# Mutating a nanobody against uridine kinase

The starting design is a nanobody (VHH) modelled against uridine kinase from Cyanobacteriota, where it spans the N-terminal helix and a strand near the C-terminus. All structures and binding effects described here are predictions, and nothing has been measured.

Target sequence: MILPIIDAIASQGSFLSNQSAMLVAISGIDASGKGYLAEKIVSMLRQRNLRVASINIDGWLNLPNQRFSQNNPAEHFYHHAIRFDELFTKLVFPLRQFRSISLEMDYAEETARKYRPHHYEFADINIIILEGIFLLKKEFQSYYDLSFWVECSWETALNRAIPRSQEGLSPEATIHAYQTIYFPAQKIHLKRDNPKQAATAIIDNDCDDIFLIE

Starting nanobody: EVQLVESGGGVVQPGGSLRLSCAASGFTVSDYLMSWVRQAPGKGPEWVSSILKNGRATLYADSVKGRFTISRDNSKNTLYLQMNSLRPEDTALYYCARDNYLSLSGDVSRWFKHSSQGTLVTVSS

Backbone model:
Amino acid sequence: MILPIIDAIASQGSFLSNQSAMLVAISGIDASGKGYLAEKIVSMLRQRNLRVASINIDGWLNLPNQRFSQNNPAEHFYHHAIRFDELFTKLVFPLRQFRSISLEMDYAEETARKYRPHHYEFADINIIILEGIFLLKKEFQSYYDLSFWVECSWETALNRAIPRSQEGLSPEATIHAYQTIYFPAQKIHLKRDNPKQAATAIIDNDCDDIFLIE
Amino acid sequence: EVQLVESGGGVVQPGGSLRLSCAASGFTVSDYLMSWVRQAPGKGPEWVSSILKNGRATLYADSVKGRFTISRDNSKNTLYLQMNSLRPEDTALYYCARDNYLSLSGDVSRWFKHSSQGTLVTVSS
């Protein structure tokens, strides 16, 4: 079933390749499987000889002291988790317009307490696959040629998150963070931005591991 | 009230063509992902084709790619399925559906509910 999605992206990406790159967003709640889906899409597009820039926004986190707050932690995380202005203005929009970029930016994953330099090097790309949380905030919805919301239940996402030990936490601490920060922030996003309606399509990923979808 | 009415089915020989129509009322088809789903005798529903919002992208099941074309006419608020090079295995009751969901497995039984009779396509010699 993923092949029809790949065909649609490949068809449009080939059409646009002489002018600008196609921009595709893959979003969903934390631990929804969006990253695994994005990796499969990128791989299958490259097998079709398309030049694909794969961008995971998890390296664009604000540092923990900026993205977390004891005061209204879910609301704060919703607003401050990701350096979206830098992401779009420094990387995504120039790459889409010029199809090539050489760029060094501050990078911080979920376990990082300091920024490290990270180098982005893309040349003559057809397609940008942009993957991460909150990509379908109202102010970003018009940016994308195609956008997909990866649907899964809160229970399924939590069950996937526990073995990952996000941010180096114990299973109990992971459950607590998801229940008090990450899922409530996603509920704020769902209420304010209506990302399921805004997405070009919703991809159901609740029942099976994305690797077993055939 | 949301209503979808399918028409255009019939009996054709293998290699023949049919064009199915889905007249929509109560909503604007361009605002939604629209799909064709079929159900062969004794089988569960099968996803056939989808057209994404604003008609920019079309999706096809591997079994119909190159033979079927999904389209819409916004002035008539109508979805179409042009079926060429029909085969006996295309024999099914065809339904249109409004939804934003795509199943990675192609199984639509979880969220597909039909309240219409659909339109029957029979391909036989």
């Amino acid at each position: 079933m993923i092949l029809p999605i790949i065909d649609a992206i490949a068809s449009q990406g080939s059409f646009l390749s002489n002018q600008s790159a196609m921009l595709v967003a893959i979003s969903g709640i934390d631990a929804s499987g969006k990253g695994y889906l994005a990796e499969k899409i990128v791989s299958m597009l490259r097998q079709r000889n398309l030049r694909v820039a794969s961008i995971n926004i998890d390296g664009w986190l604000n540092l923990p002291n900026q993205r977390f707050s004891q005061n209204n932690p879910a609301e704060h995380f919703y607003h401050h988790a990701i350096r979206f202005d830098e992401l779009f203005t420094k990387l995504v929009f120039p790459l889409r317009q010029f199809r090539s970029i050489s760029l060094e930016m501050d990078y911080a994953e979920e376990t990082a307490r300091k920024y490290r330099p990270h180098h982005y090097e893309f040349a003559d790309i057809n397609i940008i696959i942009l993957e991460g949380i909150f990509l379908l905030k109202k102010e970003f919805q018009s940016y994308y040629d195609l956008s997909f919301w990866v649907e899964c239940s809160w229970e399924t996402a939590l069950n996937r998150a526990i073995p990952r030990s996000q941010e180096g936490l114990s299973p109990e601490a992971t459950i607590h963070a998801y229940q008090t920060i990450y899922f409530p922030a996603q509920k704020i996003h769902l209420k304010r931005d209506n990302p399921k309606q805004a997405a070009t399509a919703i991809i159901d990923n609740d029942c099976d591991d994305i690797f077993l979808i055939e | 009230e949301v209503q979808l009415v399918e028409s255009g089915g019939g009996v054709v020989q293998p290699g023949g063509s049919l064009r199915l129509s889905c007249a929509a009322s109560g909503f604007t088809v361009s605002d939604y992902l629209m799909s064709w789903v079929r159900q062969a005798p004794g089988k569960g529903p099968e996803w056939v084709s989808s057209i994404l919002k604003n008609g920019r992208a079309t999706l096809y099941a591997d079994s119909v790619k190159g033979r079927f074309t999904i389209s819409r006419d916004n002035s008539k608020n109508t979805l179409y399925l042009q079926m060429n090079s029909l085969r006996p295995e295309d024999t099914a009751l065809y339904y249109c559906a409004r939804d934003n969901y795509l199943s990675l497995s192609g199984d639509v039984s979880r969220w597909f509910k039909h309240s219409s009779q659909g339109t029957l396509v029979t391909v036989s010699s």

Numbering runs sequentially along each chain and follows no antibody scheme. Binder Asn100 and Leu102 form backbone hydrogen bonds with the target strand carrying Ile202 and Asp204, while binder Tyr101 lies against target Glu151 and Ile202. Binder Leu104 nestles among target isoleucines.

Elsewhere, binder Leu52 touches target Thr200, and binder Lys53 hydrogen-bonds to the target backbone at Gln197 and Ala199. Along the helix, binder Trp47 and Leu59 meet target Pro4, and binder Lys65 forms a salt bridge with target Asp7.

## p.Leu104Val

Q: What does shortening binder Leu104 to valine do?

A: The variant is predicted to bind worse, so the starting design remains the current lead. Leucine contacts target Ile2, Ile203 and Ile210 and shares a backbone hydrogen bond with target Met1. Valine may be too short for this hydrophobic patch, but the variant cannot be placed reliably enough to tell.

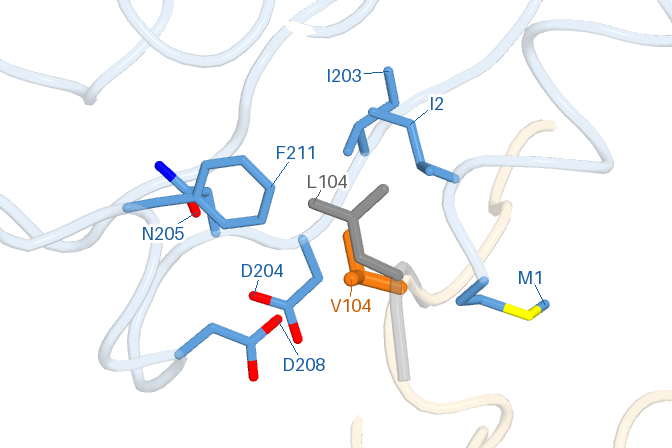
Binder p.Leu104Val (old side chain gray, new orange) near target Met1, Ile2 and Ile203 (blue). Here and below, any dashes link polar atoms that lie close in one sampled model; the text follows the consensus of the predictions, so the two can differ.

## p.Arg56Lys

Q: Does it matter whether binder position 56 carries arginine or lysine?

A: The modelled interface improves with lysine, and this variant becomes the current lead. The backbone hydrogen bond to target Gln12 persists, and lysine adds contacts with target Leu146 and Thr200. Its slimmer tip probably fits more easily than arginine's broad guanidinium group.

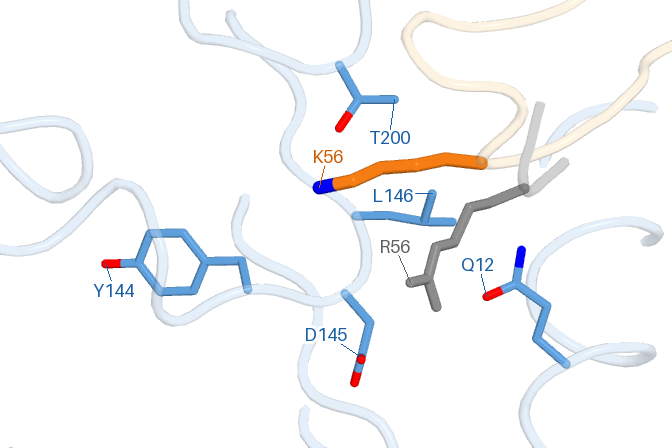
Binder p.Arg56Lys with target Gln12, Leu146 and Thr200.

## p.Asn100Gln

Q: What follows from lengthening binder Asn100 to glutamine?

A: The predicted effect is negative, and asparagine stays. Glutamine preserves the backbone bond and packing with target Ile202 and adds a hydrogen bond to target Gln197. However, binder Lys56 loses contact with target Thr200, which may offset the new bond.

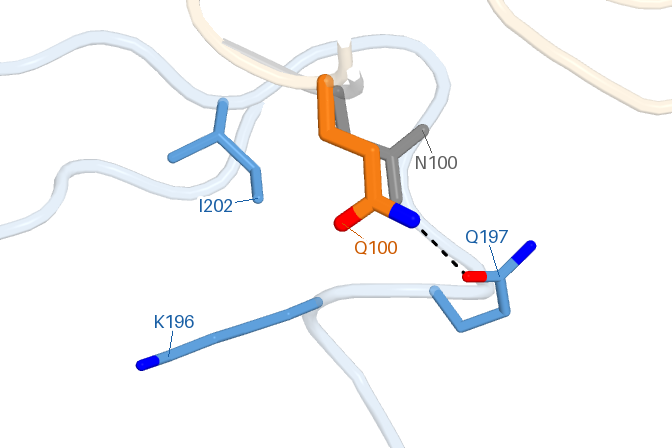
Binder p.Asn100Gln beside target Lys196, Gln197 and Ile202.

## p.Tyr101Leu

Q: How does leucine fare in place of binder Tyr101?

A: It brings a large predicted loss and is dropped. Tyrosine rests against target Glu151 and Ile202, whereas leucine meets target Ile202 and Asp204. Binder Lys56 also leaves target Thr200, and binder Leu102 leaves target Ile5. A purely nonpolar side chain may suit these acidic surroundings poorly.

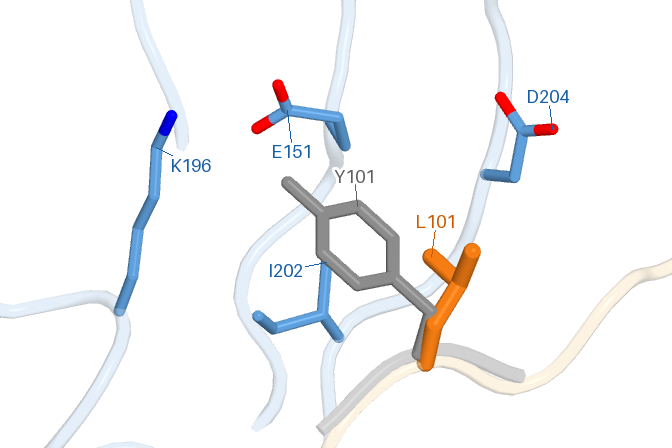
Binder p.Tyr101Leu among target Glu151, Ile202 and Asp204.

## p.Asn100Asp

Q: What if binder Asn100 becomes a negatively charged aspartate?

A: Predicted binding is about the same, and the current lead stands. Aspartate only grazes target Ile202 and lacks the backbone bond, while binder Arg110 loses its salt bridge to target Asp204. The contacts do not explain why these losses cost so little.

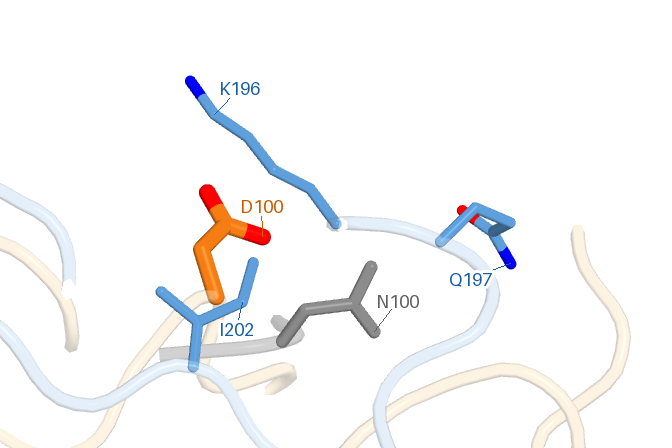
Binder p.Asn100Asp with target Lys196, Gln197 and Ile202.

## p.Asn100Val, p.Trp111Ile and p.Phe112Leu

Q: What is the effect of placing aliphatic side chains at binder positions 100, 111 and 112?

A: The combination is expected to hurt and is set aside. Val100 gives up asparagine's hold on target Ile202. Position 111 trades a marginal contact with target Asp204 for one with target Leu212, and position 112 has no stable partner either way. No single mutation can be blamed.

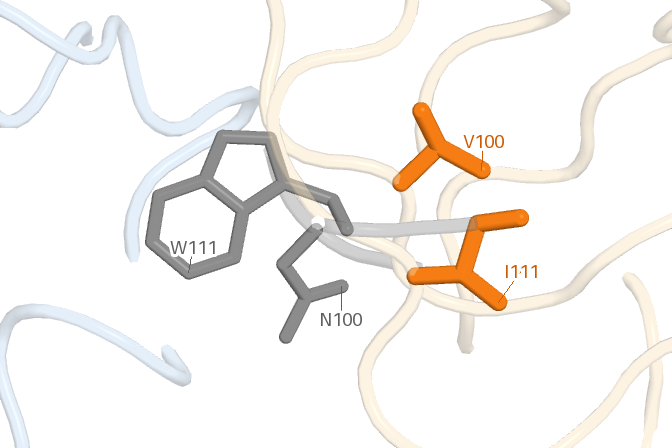
Binder p.Asn100Val and p.Trp111Ile, with the old binder laid onto the new pose.

## p.Leu33Ile

Q: What happens when binder Leu33 becomes its isomer, isoleucine?

A: The variant is predicted to bind better and becomes the current lead. Both side chains touch target Ala201, and the salt bridge from binder Arg110 to target Asp204 disappears, so the contacts offer no clear reason. Branching nearer the backbone might steady the nanobody locally.

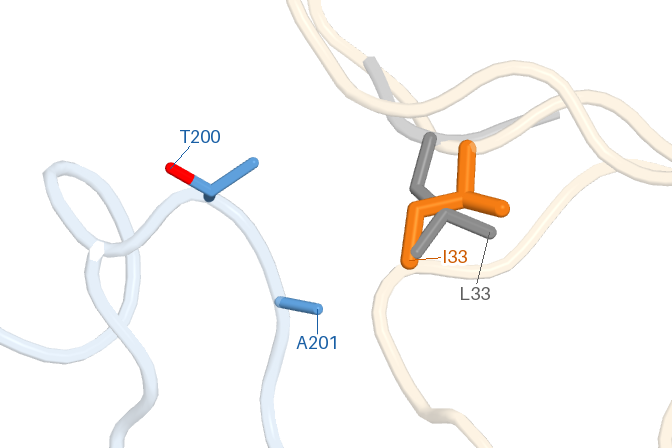
Binder p.Leu33Ile next to target Thr200 and Ala201.

## p.Thr58Ile, p.Asn100Val and p.Tyr101Arg

Q: How does the binder respond to Ile58, Val100 and Arg101 together?

A: The modelled interface deteriorates sharply, and the variant is discarded. Arg101 forms a salt bridge with target Glu151 where tyrosine makes a hydrogen bond, but lacks tyrosine's packing against target Ile202 and Asp204. Val100 loses the backbone bond to target Ile202, and position 58 still only brushes target Ala8. Contacts also shift around binder Leu52, Leu102 and Leu104, and the mutations' separate effects are unresolved.

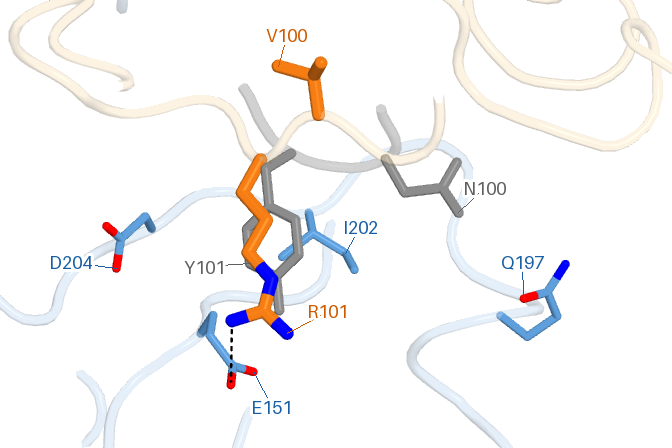
Binder p.Tyr101Arg and p.Asn100Val with target Glu151, Gln197, Ile202 and Asp204.

## p.Ala57Pro

Q: What does proline do in place of binder Ala57?

A: It is expected to hurt greatly, so alanine stays. Proline sits more snugly against target Ala8 and Leu146, and new hydrogen bonds appear elsewhere. Yet binder Lys53 loses contacts with target Lys196 and Thr200, as does binder Leu59 with target Ile5. The rigid ring may distort the segment carrying these binder residues.

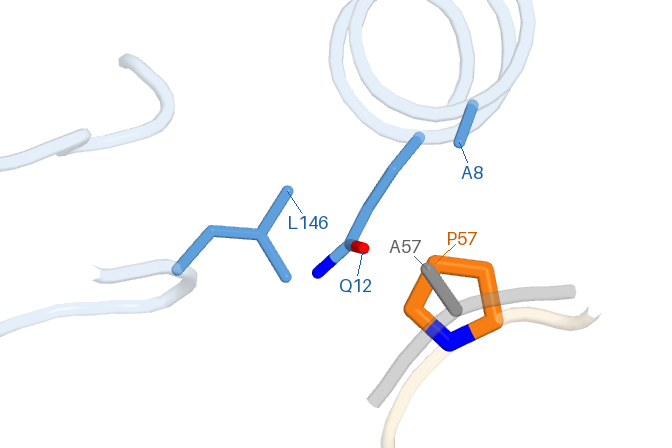
Binder p.Ala57Pro near target Ala8, Gln12 and Leu146.

## p.Leu102Phe

Q: How does phenylalanine compare with binder Leu102?

A: It is predicted to bind far worse and is not kept. The ring retains target Ala201 but exchanges target Ile5 for Met1, while the backbone adds a bond to target Asp204. Binder Tyr101 loses its hydrogen bond to target Glu151, and binder Asp62 nears the like-charged target Asp7. The extra bulk plausibly nudges the nanobody out of position.

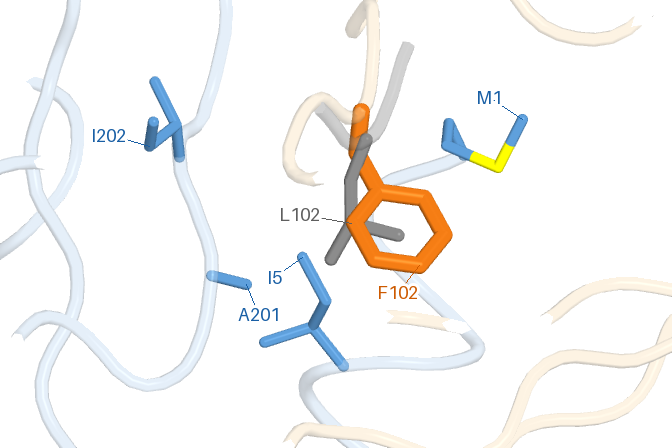
Binder p.Leu102Phe among target Met1, Ile5, Ala201 and Ile202.

## p.Lys56Arg, p.Tyr101Arg and p.Lys113Ala

Q: What comes of arginines at binder positions 56 and 101, plus alanine at 113?

A: The predicted effect is strongly negative, leaving the current lead in place. Arg101 pairs with target Glu151 but lacks tyrosine's contact with target Asp204. Arg56 scarcely reaches target Gln12, losing lysine's bonds to target Gln12 and Tyr144 and its contact with target Thr200. Position 113 has no lasting contact in either form. The earlier comparison at position 56 suggests that this reversal contributes.

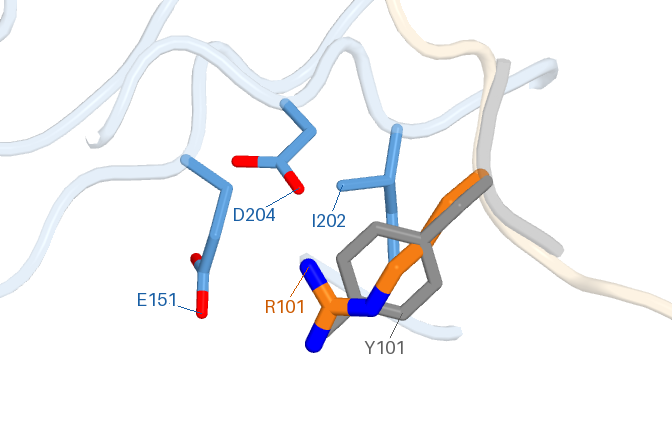
Binder p.Tyr101Arg beside target Glu151, Ile202 and Asp204.

## p.Val29Ile, p.Thr58Ile and p.Tyr101Arg

Q: What comes of isoleucines at binder positions 29 and 58, plus arginine at 101?

A: The result is a predicted gain, and all three mutations enter the current lead. Arg101 replaces tyrosine's hydrogen bond to target Glu151 with a salt bridge and still lies against target Ile202. Binder Leu104 gains a backbone bond to target Met1, though binder Lys65 loses packing against target Asp7. As before, position 29 has no stable target contact and position 58 only skims target Ala8.

Opposite charges plausibly suit each other here, but Arg101 also occurs in two variants with large predicted losses, so the credit belongs to the combination.

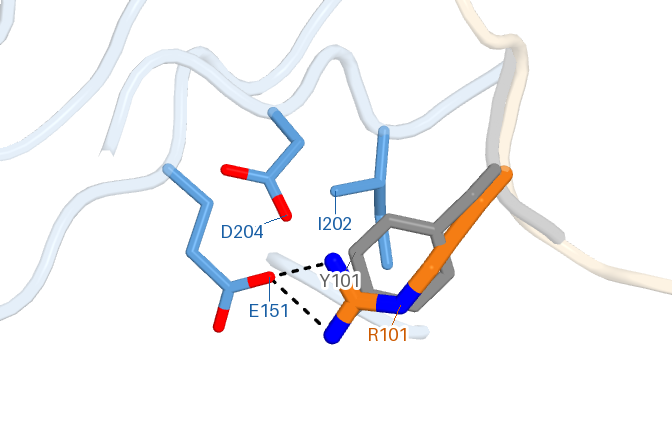
Binder p.Tyr101Arg with target Glu151, Ile202 and Asp204.

## p.Asn100Pro

Q: What happens with proline in place of binder Asn100?

A: The variant is predicted to bind much worse and is dropped. Proline, which has no backbone NH, loses the bond to target Ile202, although binder Leu102 and Arg110 gain interactions with target Asp204. Since aspartate loses the same bond at little predicted cost, proline's restricted backbone geometry may be the greater problem.

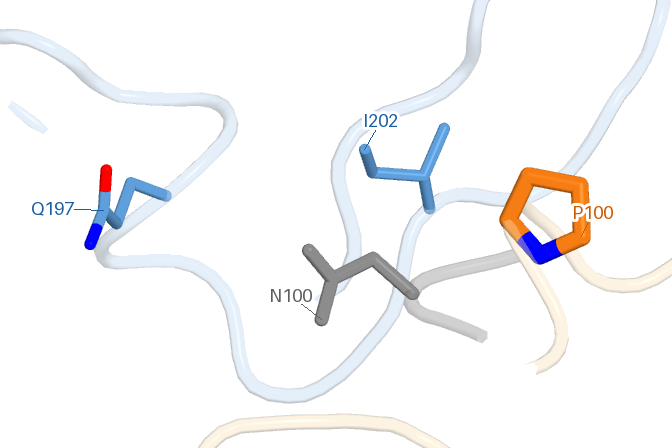
Binder p.Asn100Pro near target Gln197 and Ile202.

## p.Leu52His

Q: How does histidine fare in place of binder Leu52?

A: The predicted loss is large, and leucine stays. Leucine rests on target Thr200, while the histidine variant has no dependable placement. A rigid, polar ring may fit poorly here, but there are no reliable new contacts to confirm that.

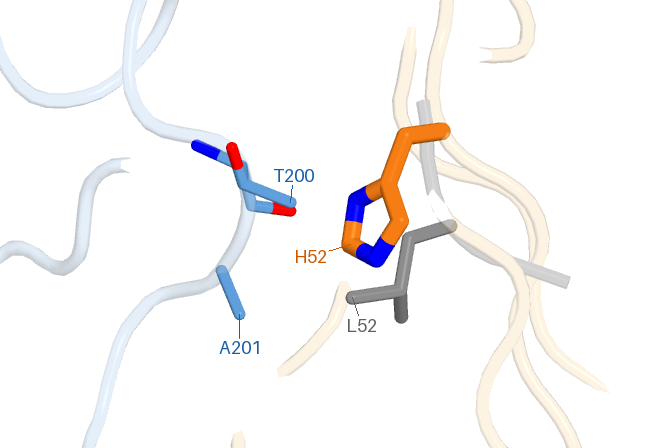
Binder p.Leu52His beside target Thr200 and Ala201.

## p.Leu104Thr

Q: What does threonine do in place of binder Leu104?

A: The modelled interface deteriorates severely, so leucine is retained. Threonine touches only target Phe211, giving up target Ile2, Ile203, Ile210 and Ile213 and the backbone bond to target Met1. Together with the valine result, this suggests that short, beta-branched side chains cannot fill the patch.

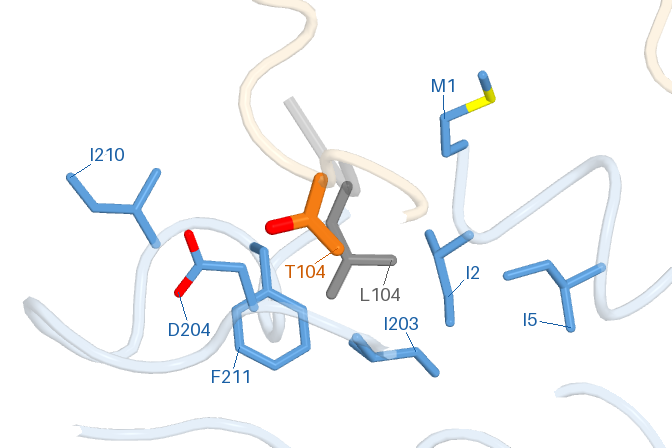
Binder p.Leu104Thr among target Met1, Ile2, Ile203, Ile210 and Phe211.

## The final design

The best design carries p.Val29Ile, p.Leu33Ile, p.Arg56Lys, p.Thr58Ile and p.Tyr101Arg. It is predicted to bind far better than the start, and its interface is modelled with confidence.

Final sequence: EVQLVESGGGVVQPGGSLRLSCAASGFTISDYIMSWVRQAPGKGPEWVSSILKNGKAILYADSVKGRFTISRDNSKNTLYLQMNSLRPEDTALYYCARDNRLSLSGDVSRWFKHSSQGTLVTVSS

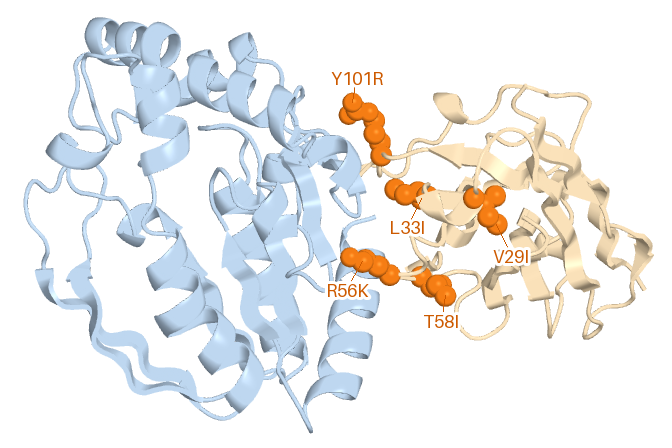
The final complex, with the target pale blue, the binder pale orange and the changed side chains as orange spheres.

## What this target wants from a binder

The predictions favor backbone pairing with the target strand at Ile202, supported by leucines: binder Leu102 against target Met1, Ile5 and Ala201, binder Leu104 in the isoleucine patch, and binder Leu52 on target Thr200. They prefer lysine to arginine at binder position 56 and isoleucine to leucine at 33. Binder position 101 appears to need a polar partner for target Glu151, either tyrosine or, alongside binder Ile29 and Ile58, arginine. Position 100 accepts asparagine or aspartate.

In the binder, the predictions disfavor proline at 57 or 100, glutamine at 100, leucine at 101, phenylalanine at 102, histidine at 52, and valine or threonine at 104. A new contact is best judged together with what the rest of the modelled interface gives up.